Mutating a nanobody against an HNH nuclease domain-containing protein

The target is an HNH nuclease domain-containing protein from the Terrabacteria group.

Target sequence: MTRPKGIRNKKGESWLPYDEKYLISNFGRWYSLKHRKIIKQFKNNSGYYRANLSYQGKTINVFTHIKVVELFGDKNGNRIPAGAVSLREHGLSIDHVSRKKRDNAIFNLELVTHQENCARKFLMKTA

Starting nanobody, numbered sequentially along its chain: QVQLQESGGGLVQPGGSLRLSCAASGTDISISGTGWYRQAPGKERELVASIFGLDRINYAESVEGRFTISRDNVKNTLYLQMNSLKPEDTAMYYCRDYVDDSWGQGTQVTVSS

Backbone model:
Amino acid sequence: MTRPKGIRNKKGESWLPYDEKYLISNFGRWYSLKHRKIIKQFKNNSGYYRANLSYQGKTINVFTHIKVVELFGDKNGNRIPAGAVSLREHGLSIDHVSRKKRDNAIFNLELVTHQENCARKFLMKTA
Amino acid sequence: QVQLQESGGGLVQPGGSLRLSCAASGTDISISGTGWYRQAPGKERELVASIFGLDRINYAESVEGRFTISRDNVKNTLYLQMNSLKPEDTAMYYCRDYVDDSWGQGTQVTVSS
Repeated sequence: MTRPKGIRNKKGESWLPYDEKYLISNFGRWYSLKHRKIIKQFKNNSGYYRANLSYQGKTINVFTHIKVVELFGDKNGNRIPAGAVSLREHGLSIDHVSRKKRDNAIFNLELVTHQENCARKFLMKTA
Repeated sequence: QVQLQESGGGLVQPGGSLRLSCAASGTDISISGTGWYRQAPGKERELVASIFGLDRINYAESVEGRFTISRDNVKNTLYLQMNSLKPEDTAMYYCRDYVDDSWGQGTQVTVSS
């Protein structure tokens, strides 16, 4: 089973394997299968949560909200296109609907075009 | 119920190629982690290649550069392209779904002159 042991799920929380070592939930939590515990996350300078994962003897750093949308989709079920290298190169971004950049539950994440994201920022300024 | 059906094994000469297929049902391999394992007689089952998410692919050191894992999300099928086959690649090959920890029945690959 790929579900975390000894960890209580939040209401509506489900888990998918990220790789052989880690699980990720639709609430943006990471679980180490080896250490059987939740992985501590870090903020970057812009306030987004990131996780450090072990990969082939190296530490890689990933944005949690991006990996949540990749594996679970956004709040509307939209997914990052297959083969995407960068959201920016595809004219896409991920919006935190509540503006809380640490809230990486899929209910708070929306895959949007860059143009749509800019329009939302404009409407916020004029309200 | 997750069901996994391997095919494409057979007898091949050293240096030859084979393509294995794993047809899946009861799971969506486009979002689940899947992989190929192999087991030679008297040995433990070992990871050959895995694919997670959009493009997180891992290979065993012994097959890197010779084998390629891929999937067809429309057919819900996992593939293993095996090139430059060697006698030490001889084994029963299994596909695995990591979400439900399910295995196929296996397909035999035999590399001999």

All structures and effects described here are computed, and real binding may differ.

Round 1. Arg56Lys, in CDR2, was predicted to diminish binding. The arginine had formed a salt bridge with target Glu70, packed against Tyr18 and hydrogen-bonded to its backbone, despite the like charge of Lys67 nearby. With lysine, the nanobody could not be placed reliably. Since the charge was preserved, the likely loss was arginine's flat guanidinium group, which offers several hydrogen bonds at once. The starting design remained the template.

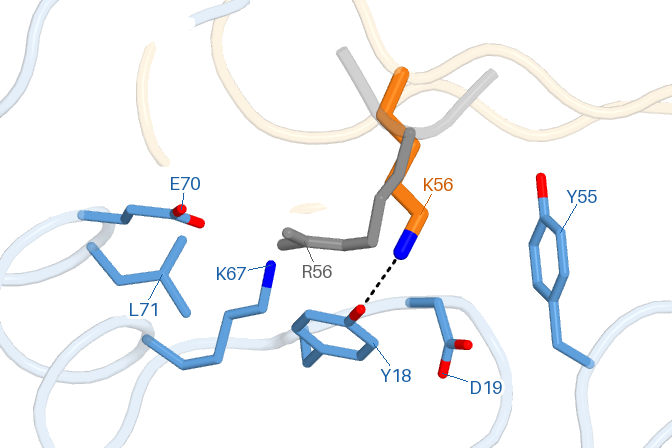
Arg56Lys near target Tyr18, Lys67 and Glu70, with the old side chain gray, the new one orange and target residues blue. Only one of the repeated predictions is pictured each time, with dashes for its possible hydrogen bonds; only those that persist from model to model count as bonds in the text.

Round 2. With Gly33Ser/Ser50Gly/Gly53Lys/Asp101Glu, the modelled interaction got weaker. Glycine could not replace the hydrogen bond from binder Ser50 to target Glu20. The two original glycines had only grazed target Pro17 and Glu70, and binder Asp101 had no consistent partner. No dependable complex emerged, and the lost hydrogen bond was just one possible cause among four changes. None was kept.

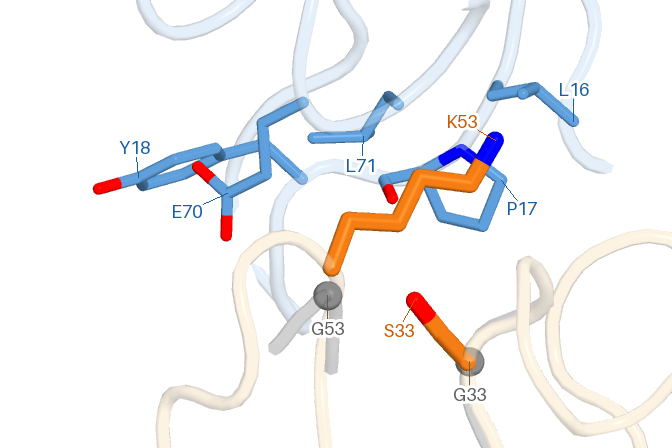
Gly53Lys and Gly33Ser, overlaid on the template's pose, near target Pro17 and Glu70.

Round 3. Phe52Asn/Leu54Met, both in CDR2, was expected to reduce affinity. Binder Phe52 had lain across target Pro17, Tyr18, Asp19 and Glu20, while Leu54 had packed against target Glu70 and Ile80 and made a backbone hydrogen bond to Glu70. The variant's placement was uncertain. Replacing a broad ring with a small polar amide seemed the more disruptive change, but this pair could not establish that. The template stayed.

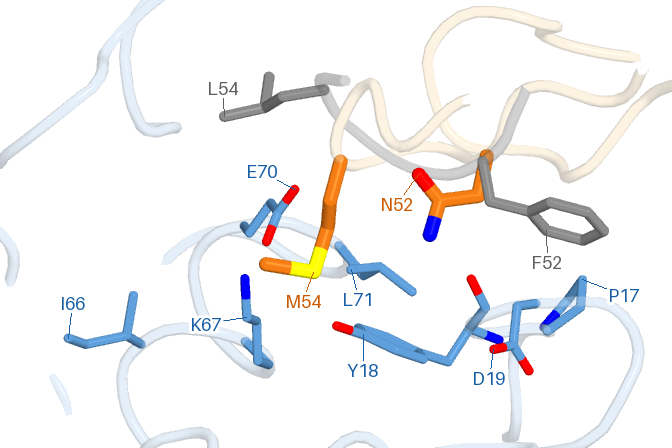
Phe52Asn and Leu54Met, overlaid on the template's pose, with target Pro17 to Asp19 and Glu70.

Round 4. Tyr98Ile, in CDR3, was predicted to impair binding. The tyrosine had rested against target Pro17 and Glu20, and without it the model found no convincing arrangement. Aromatic rings often pack well on proline, so a shorter, branched side chain probably covered this surface less well, even though it was hydrophobic. Tyrosine was retained.

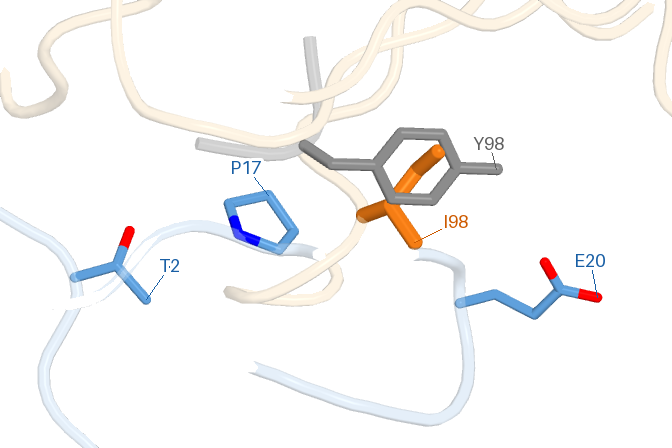
Tyr98Ile beside target Thr2, Pro17 and Glu20.

Round 5. The modelled interaction weakened with Gly33Tyr/Phe52Tyr/Gly53Glu/Leu54Ser. Binder position 33 gained a large ring near target Pro17, position 52 gained a hydroxyl, and position 53 gained a negative charge near target Glu70. Serine also removed most of the side chain that had packed on target Glu70 and Ile80. Crowding, repulsion or lost packing could each explain why no clear binding mode appeared. The set was dropped.

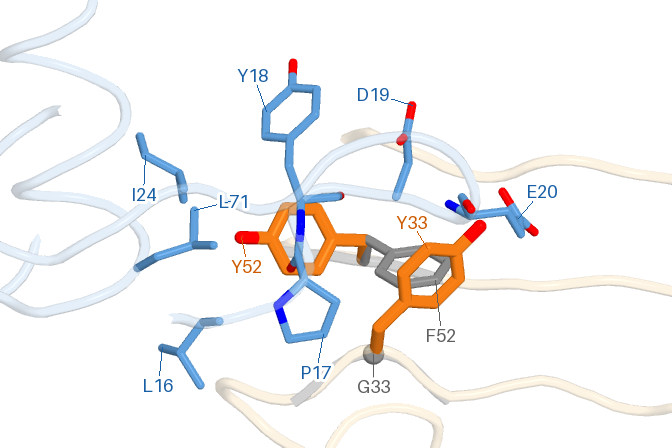
Phe52Tyr and Gly33Tyr, overlaid on the template's pose, along target Leu16 to Glu20.

Round 6. Gly33Lys/Ser50Tyr/Phe52Ser/Asp101Phe was expected to lower affinity. It replaced both the serine that hydrogen-bonded to target Glu20 and the ring that covered Pro17 to Glu20, and it put a long, charged side chain near Pro17. Binder position 101 had no regular contact to lose. The predicted complex was too uncertain to interpret, so no single mutation could be blamed, and the template was unchanged.

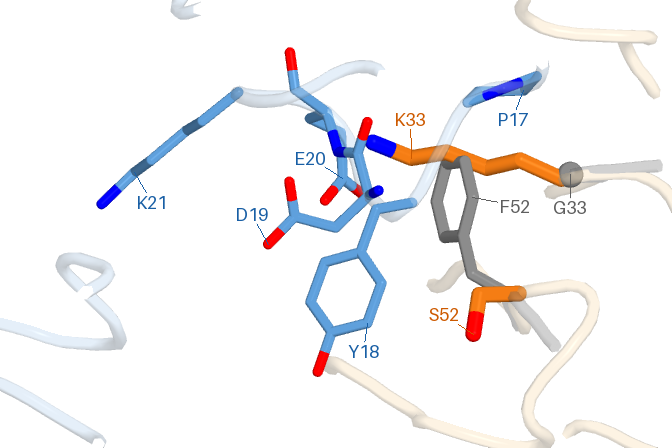
Phe52Ser and Gly33Lys, overlaid on the template's pose, near target Pro17 to Lys21.

Round 7. Phe52Asn alone was predicted to diminish binding. Once the ring over target Pro17 to Glu20 was gone, the nanobody again lacked a reliable position. This mutation was therefore harmful without the methionine of round 3. Although the target stretch includes two acidic residues, it apparently needed a nonpolar partner here, probably for the proline ring and neighbouring carbon atoms. Phenylalanine stayed.

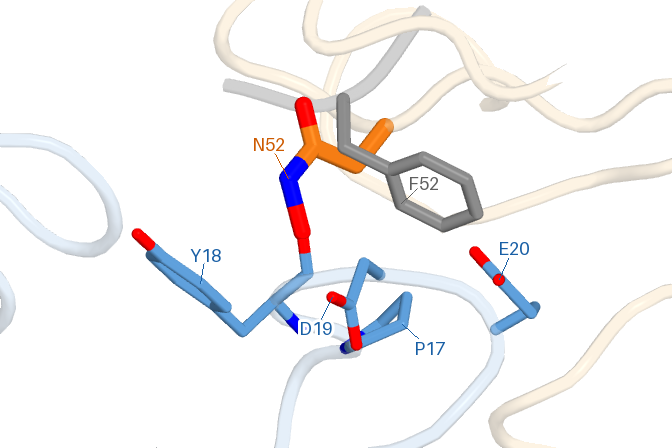
Phe52Asn facing target Pro17, Tyr18, Asp19 and Glu20.

Round 8. Leu54Tyr/Val99Leu was predicted to boost binding. At binder position 54, contacts with target Glu70 and Ile80 gave way to packing on Ala82. In CDR3, Val99 had touched target Pro17 and made a backbone hydrogen bond to Thr2. Leucine preserved both and also reached Leu16, plausibly burying more nonpolar surface with its extra carbon. The round did not separate the two contributions, and both mutations entered the template.

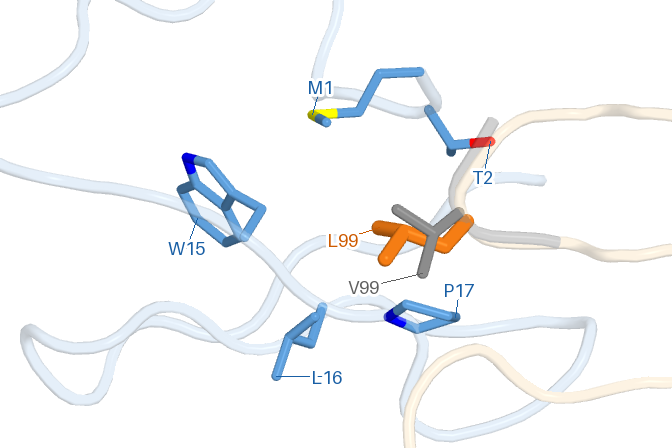
Val99Leu among target Thr2, Trp15, Leu16 and Pro17.

Round 9. Ser32Ala, in CDR1, left the expected affinity about the same. Both side chains merely brushed target Pro17, suggesting that the serine hydroxyl did little at the interface. Binder Tyr54 picked up a contact with target Pro81, to no evident benefit. The mutation was not adopted in this round.

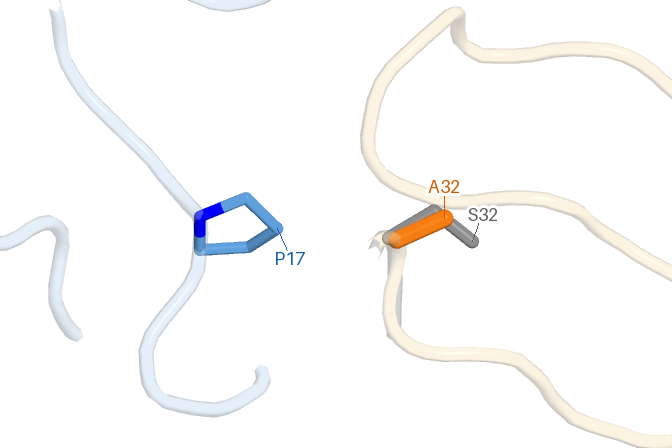
Ser32Ala next to target Pro17.

Round 10. With Phe52Tyr/Leu99Phe, the modelled interaction got much weaker. Binder Phe52 had covered target Pro17 to Glu20, and Leu99 had fitted against Leu16 and Pro17, with its backbone bonded to that of Thr2. The variant could not be positioned with confidence. A hydroxyl may have been hard to bury at 52, or a rigid ring hard to fit at 99. Neither was carried forward.

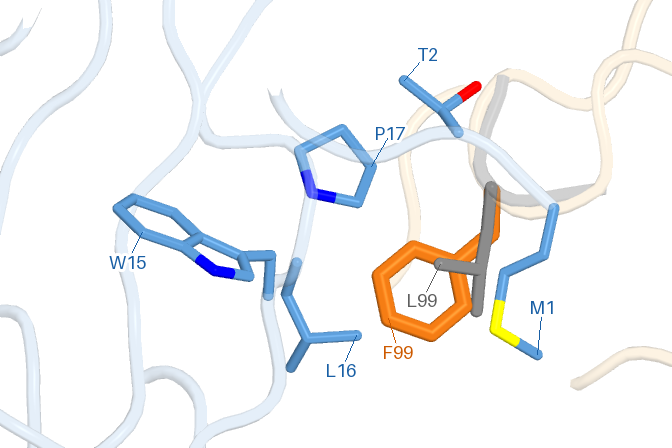
Leu99Phe, overlaid on the template's pose, near target Thr2 and Trp15 to Pro17.

Round 11. Asn58Arg, in CDR2, was predicted to make little difference to binding. The asparagine, which had hydrogen-bonded to target Glu20 at the start, packed on target Tyr55 in this template. Arginine came only into marginal contact with Glu20, so the opposite charges formed no salt bridge. Binder Tyr54 gained packing on target Glu70 and a hydrogen bond to the Ile80 backbone, without a net advantage. The template stood.

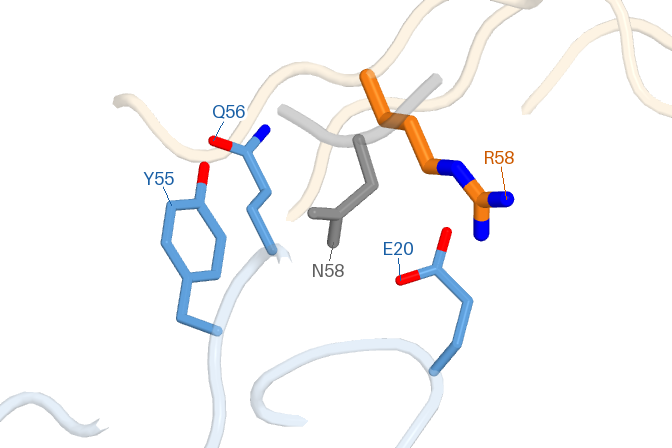
Asn58Arg near target Glu20, Tyr55 and Gln56.

Round 12. Ser32Leu/Tyr54His/Tyr98Trp/Leu99Gln was expected to reduce affinity sharply. It added bulk near target Pro17 and shrank the ring that lay on Ala82. It also enlarged binder residue 98, which packed on target Pro17 and Glu20, and made residue 99 polar where it met Leu16 and Pro17. With no trustworthy structure for the variant, poor fit and lost hydrophobic contact both remained possible explanations. All four were discarded.

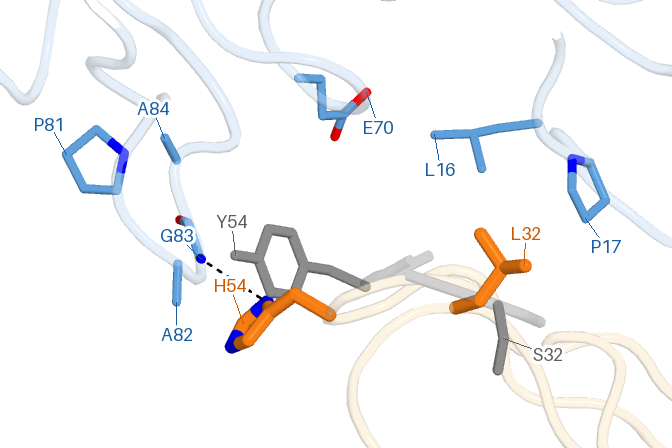
Tyr54His and Ser32Leu with target Pro17, Glu70, Pro81 and Ala82.

Round 13. Ser32Ala/Phe52Leu/Asn58Arg/Tyr98Phe was predicted to improve binding. The nanobody shifted on the target, and its Arg58 now formed a salt bridge with target Glu20, against which binder Phe98 and framework Leu47 also packed. Leu52 kept a smaller nonpolar contact with target Pro17 and Asp19, while Ala32 still only skimmed Pro17. Elsewhere, binder Tyr54 moved from target Ala82 to Arg79, and Leu99 gained packing on Thr2. Binder Arg56 lost its packing on target Tyr18, but Asp55 escaped the like charge of target Glu70. Ser32Ala and Asn58Arg had each been neutral alone, so the gain presumably required at least one of the other mutations or a joint effect. All four became part of the template.

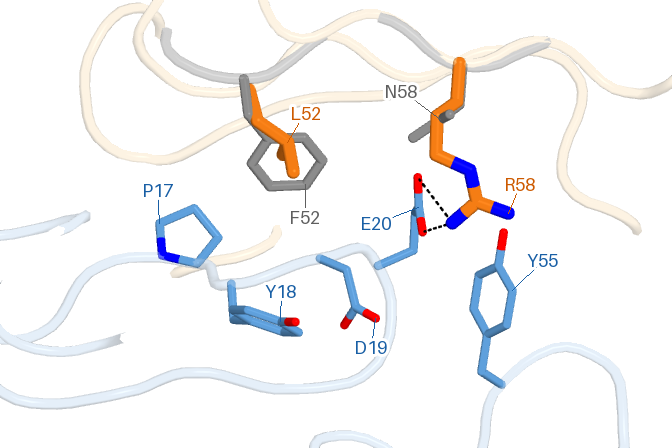
Phe52Leu and Asn58Arg, with the old binder overlaid on the new pose, near target Pro17 to Glu20 and Tyr55.

Round 14. A large loss of affinity was expected for Ser50Arg/Arg56Trp/Leu99Ser/Asp101Gln. All four binder positions had been engaged in the shifted template. Ser50 had hydrogen-bonded to target Glu20, Arg56 had bonded to the Tyr18 backbone, and Leu99 had packed on Thr2, Trp15 and Leu23. Asp101 had formed a salt bridge with target Arg36, packing against Leu33 and a backbone hydrogen bond to Lys5. Disturbing so much at once left no credible complex and no way to apportion the damage. The template was kept.

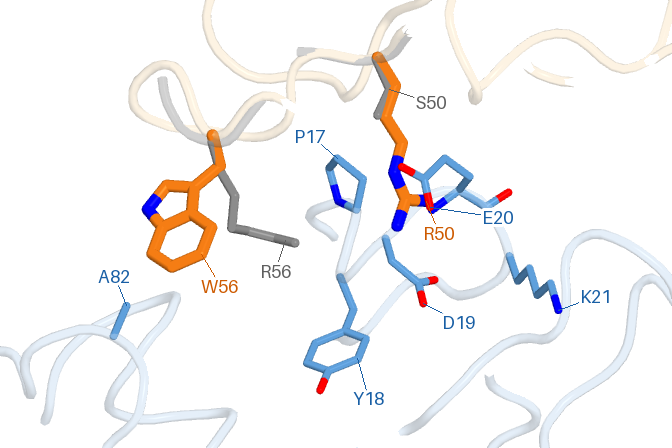
Arg56Trp and Ser50Arg, overlaid on the template's pose, near target Pro17 to Lys21.

Round 15. Leu99Val, a return to the starting residue, was predicted to impair binding. Valine still touched target Thr2 and Trp15, but met Leu16 instead of Leu23. Leucine's longer reach probably filled this hydrophobic patch better. The result supported a role for position 99 in round 8, although the pose had since changed. Leucine remained.

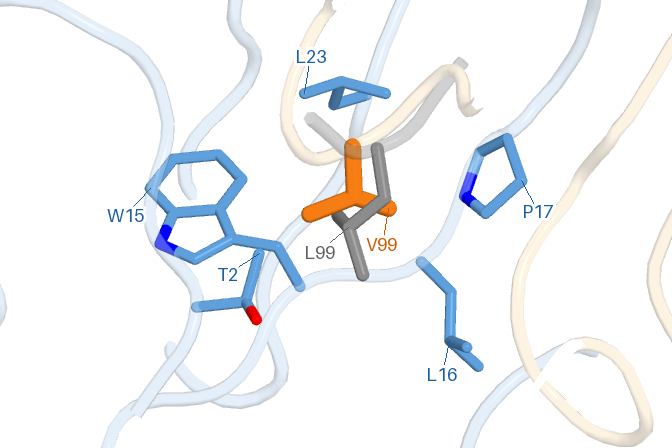
Leu99Val among target Thr2, Trp15, Leu16 and Leu23.

Round 16. Gly53Leu, in CDR2, was expected to enhance affinity. The glycine had made no lasting contact in this template, whereas leucine packed against target Leu16. Neighbouring binder Tyr54 also gained a hydrogen bond to the backbone of target Leu71. A nonpolar side chain apparently filled unused space. Lysine and glutamate had been tried here only with other mutations and on the starting design, so they offered no direct comparison. The mutation was kept.

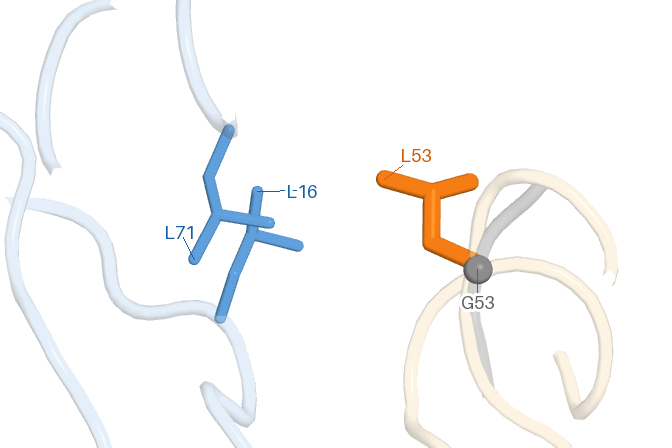
Gly53Leu near target Leu16 and Leu71.

The design from round 16 was the best overall, carrying Ser32Ala/Phe52Leu/Gly53Leu/Leu54Tyr/Asn58Arg/Tyr98Phe/Val99Leu. It was predicted to bind far better than the starting nanobody, though its modelled interface was only moderately certain.

Final sequence: QVQLQESGGGLVQPGGSLRLSCAASGTDISIAGTGWYRQAPGKERELVASILLYDRIRYAESVEGRFTISRDNVKNTLYLQMNSLKPEDTAMYYCRDFLDDSWGQGTQVTVSS

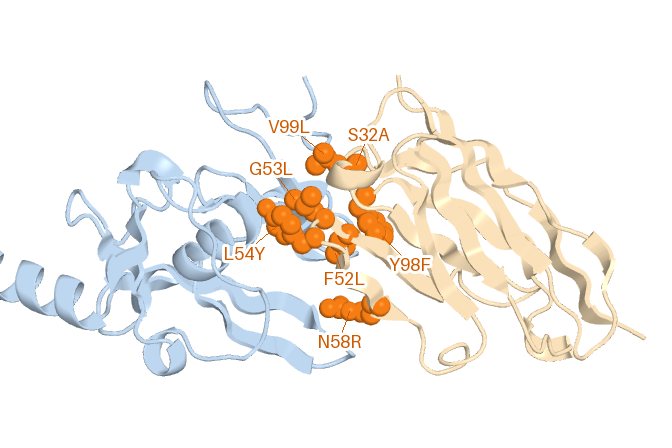
The whole final complex, with the target pale blue, the binder pale orange and side chains that differ from the start as orange spheres.

Against this target, the predictions favored nonpolar coverage of the strand from Trp15 to Asp19 and the adjoining Glu20. In the binder, that meant leucine at 52 over target Pro17 and Asp19, leucine at 53 against Leu16, an aromatic ring at 98 beside Pro17 and Glu20, and leucine at 99 against Thr2, Trp15 and Leu23.

Polar partners completed the favored interface. Binder Arg56 bonded to the target backbone at Pro17 and Tyr18, and Tyr54 both packed against and hydrogen-bonded to target Leu71 and Arg79. Salt bridges joined binder Arg58 to target Glu20 and binder Asp101 to target Arg36, although Arg58 formed its bridge only in the shifted pose.

The predictions most clearly disfavored asparagine at binder position 52, lysine at 56, isoleucine at 98 and valine at 99, each tested alone. Tyrosine at 52, replacements of Ser50 or Gly33, and aromatic or polar residues at 99 fared poorly only as parts of combinations, so the case for avoiding them is less certain.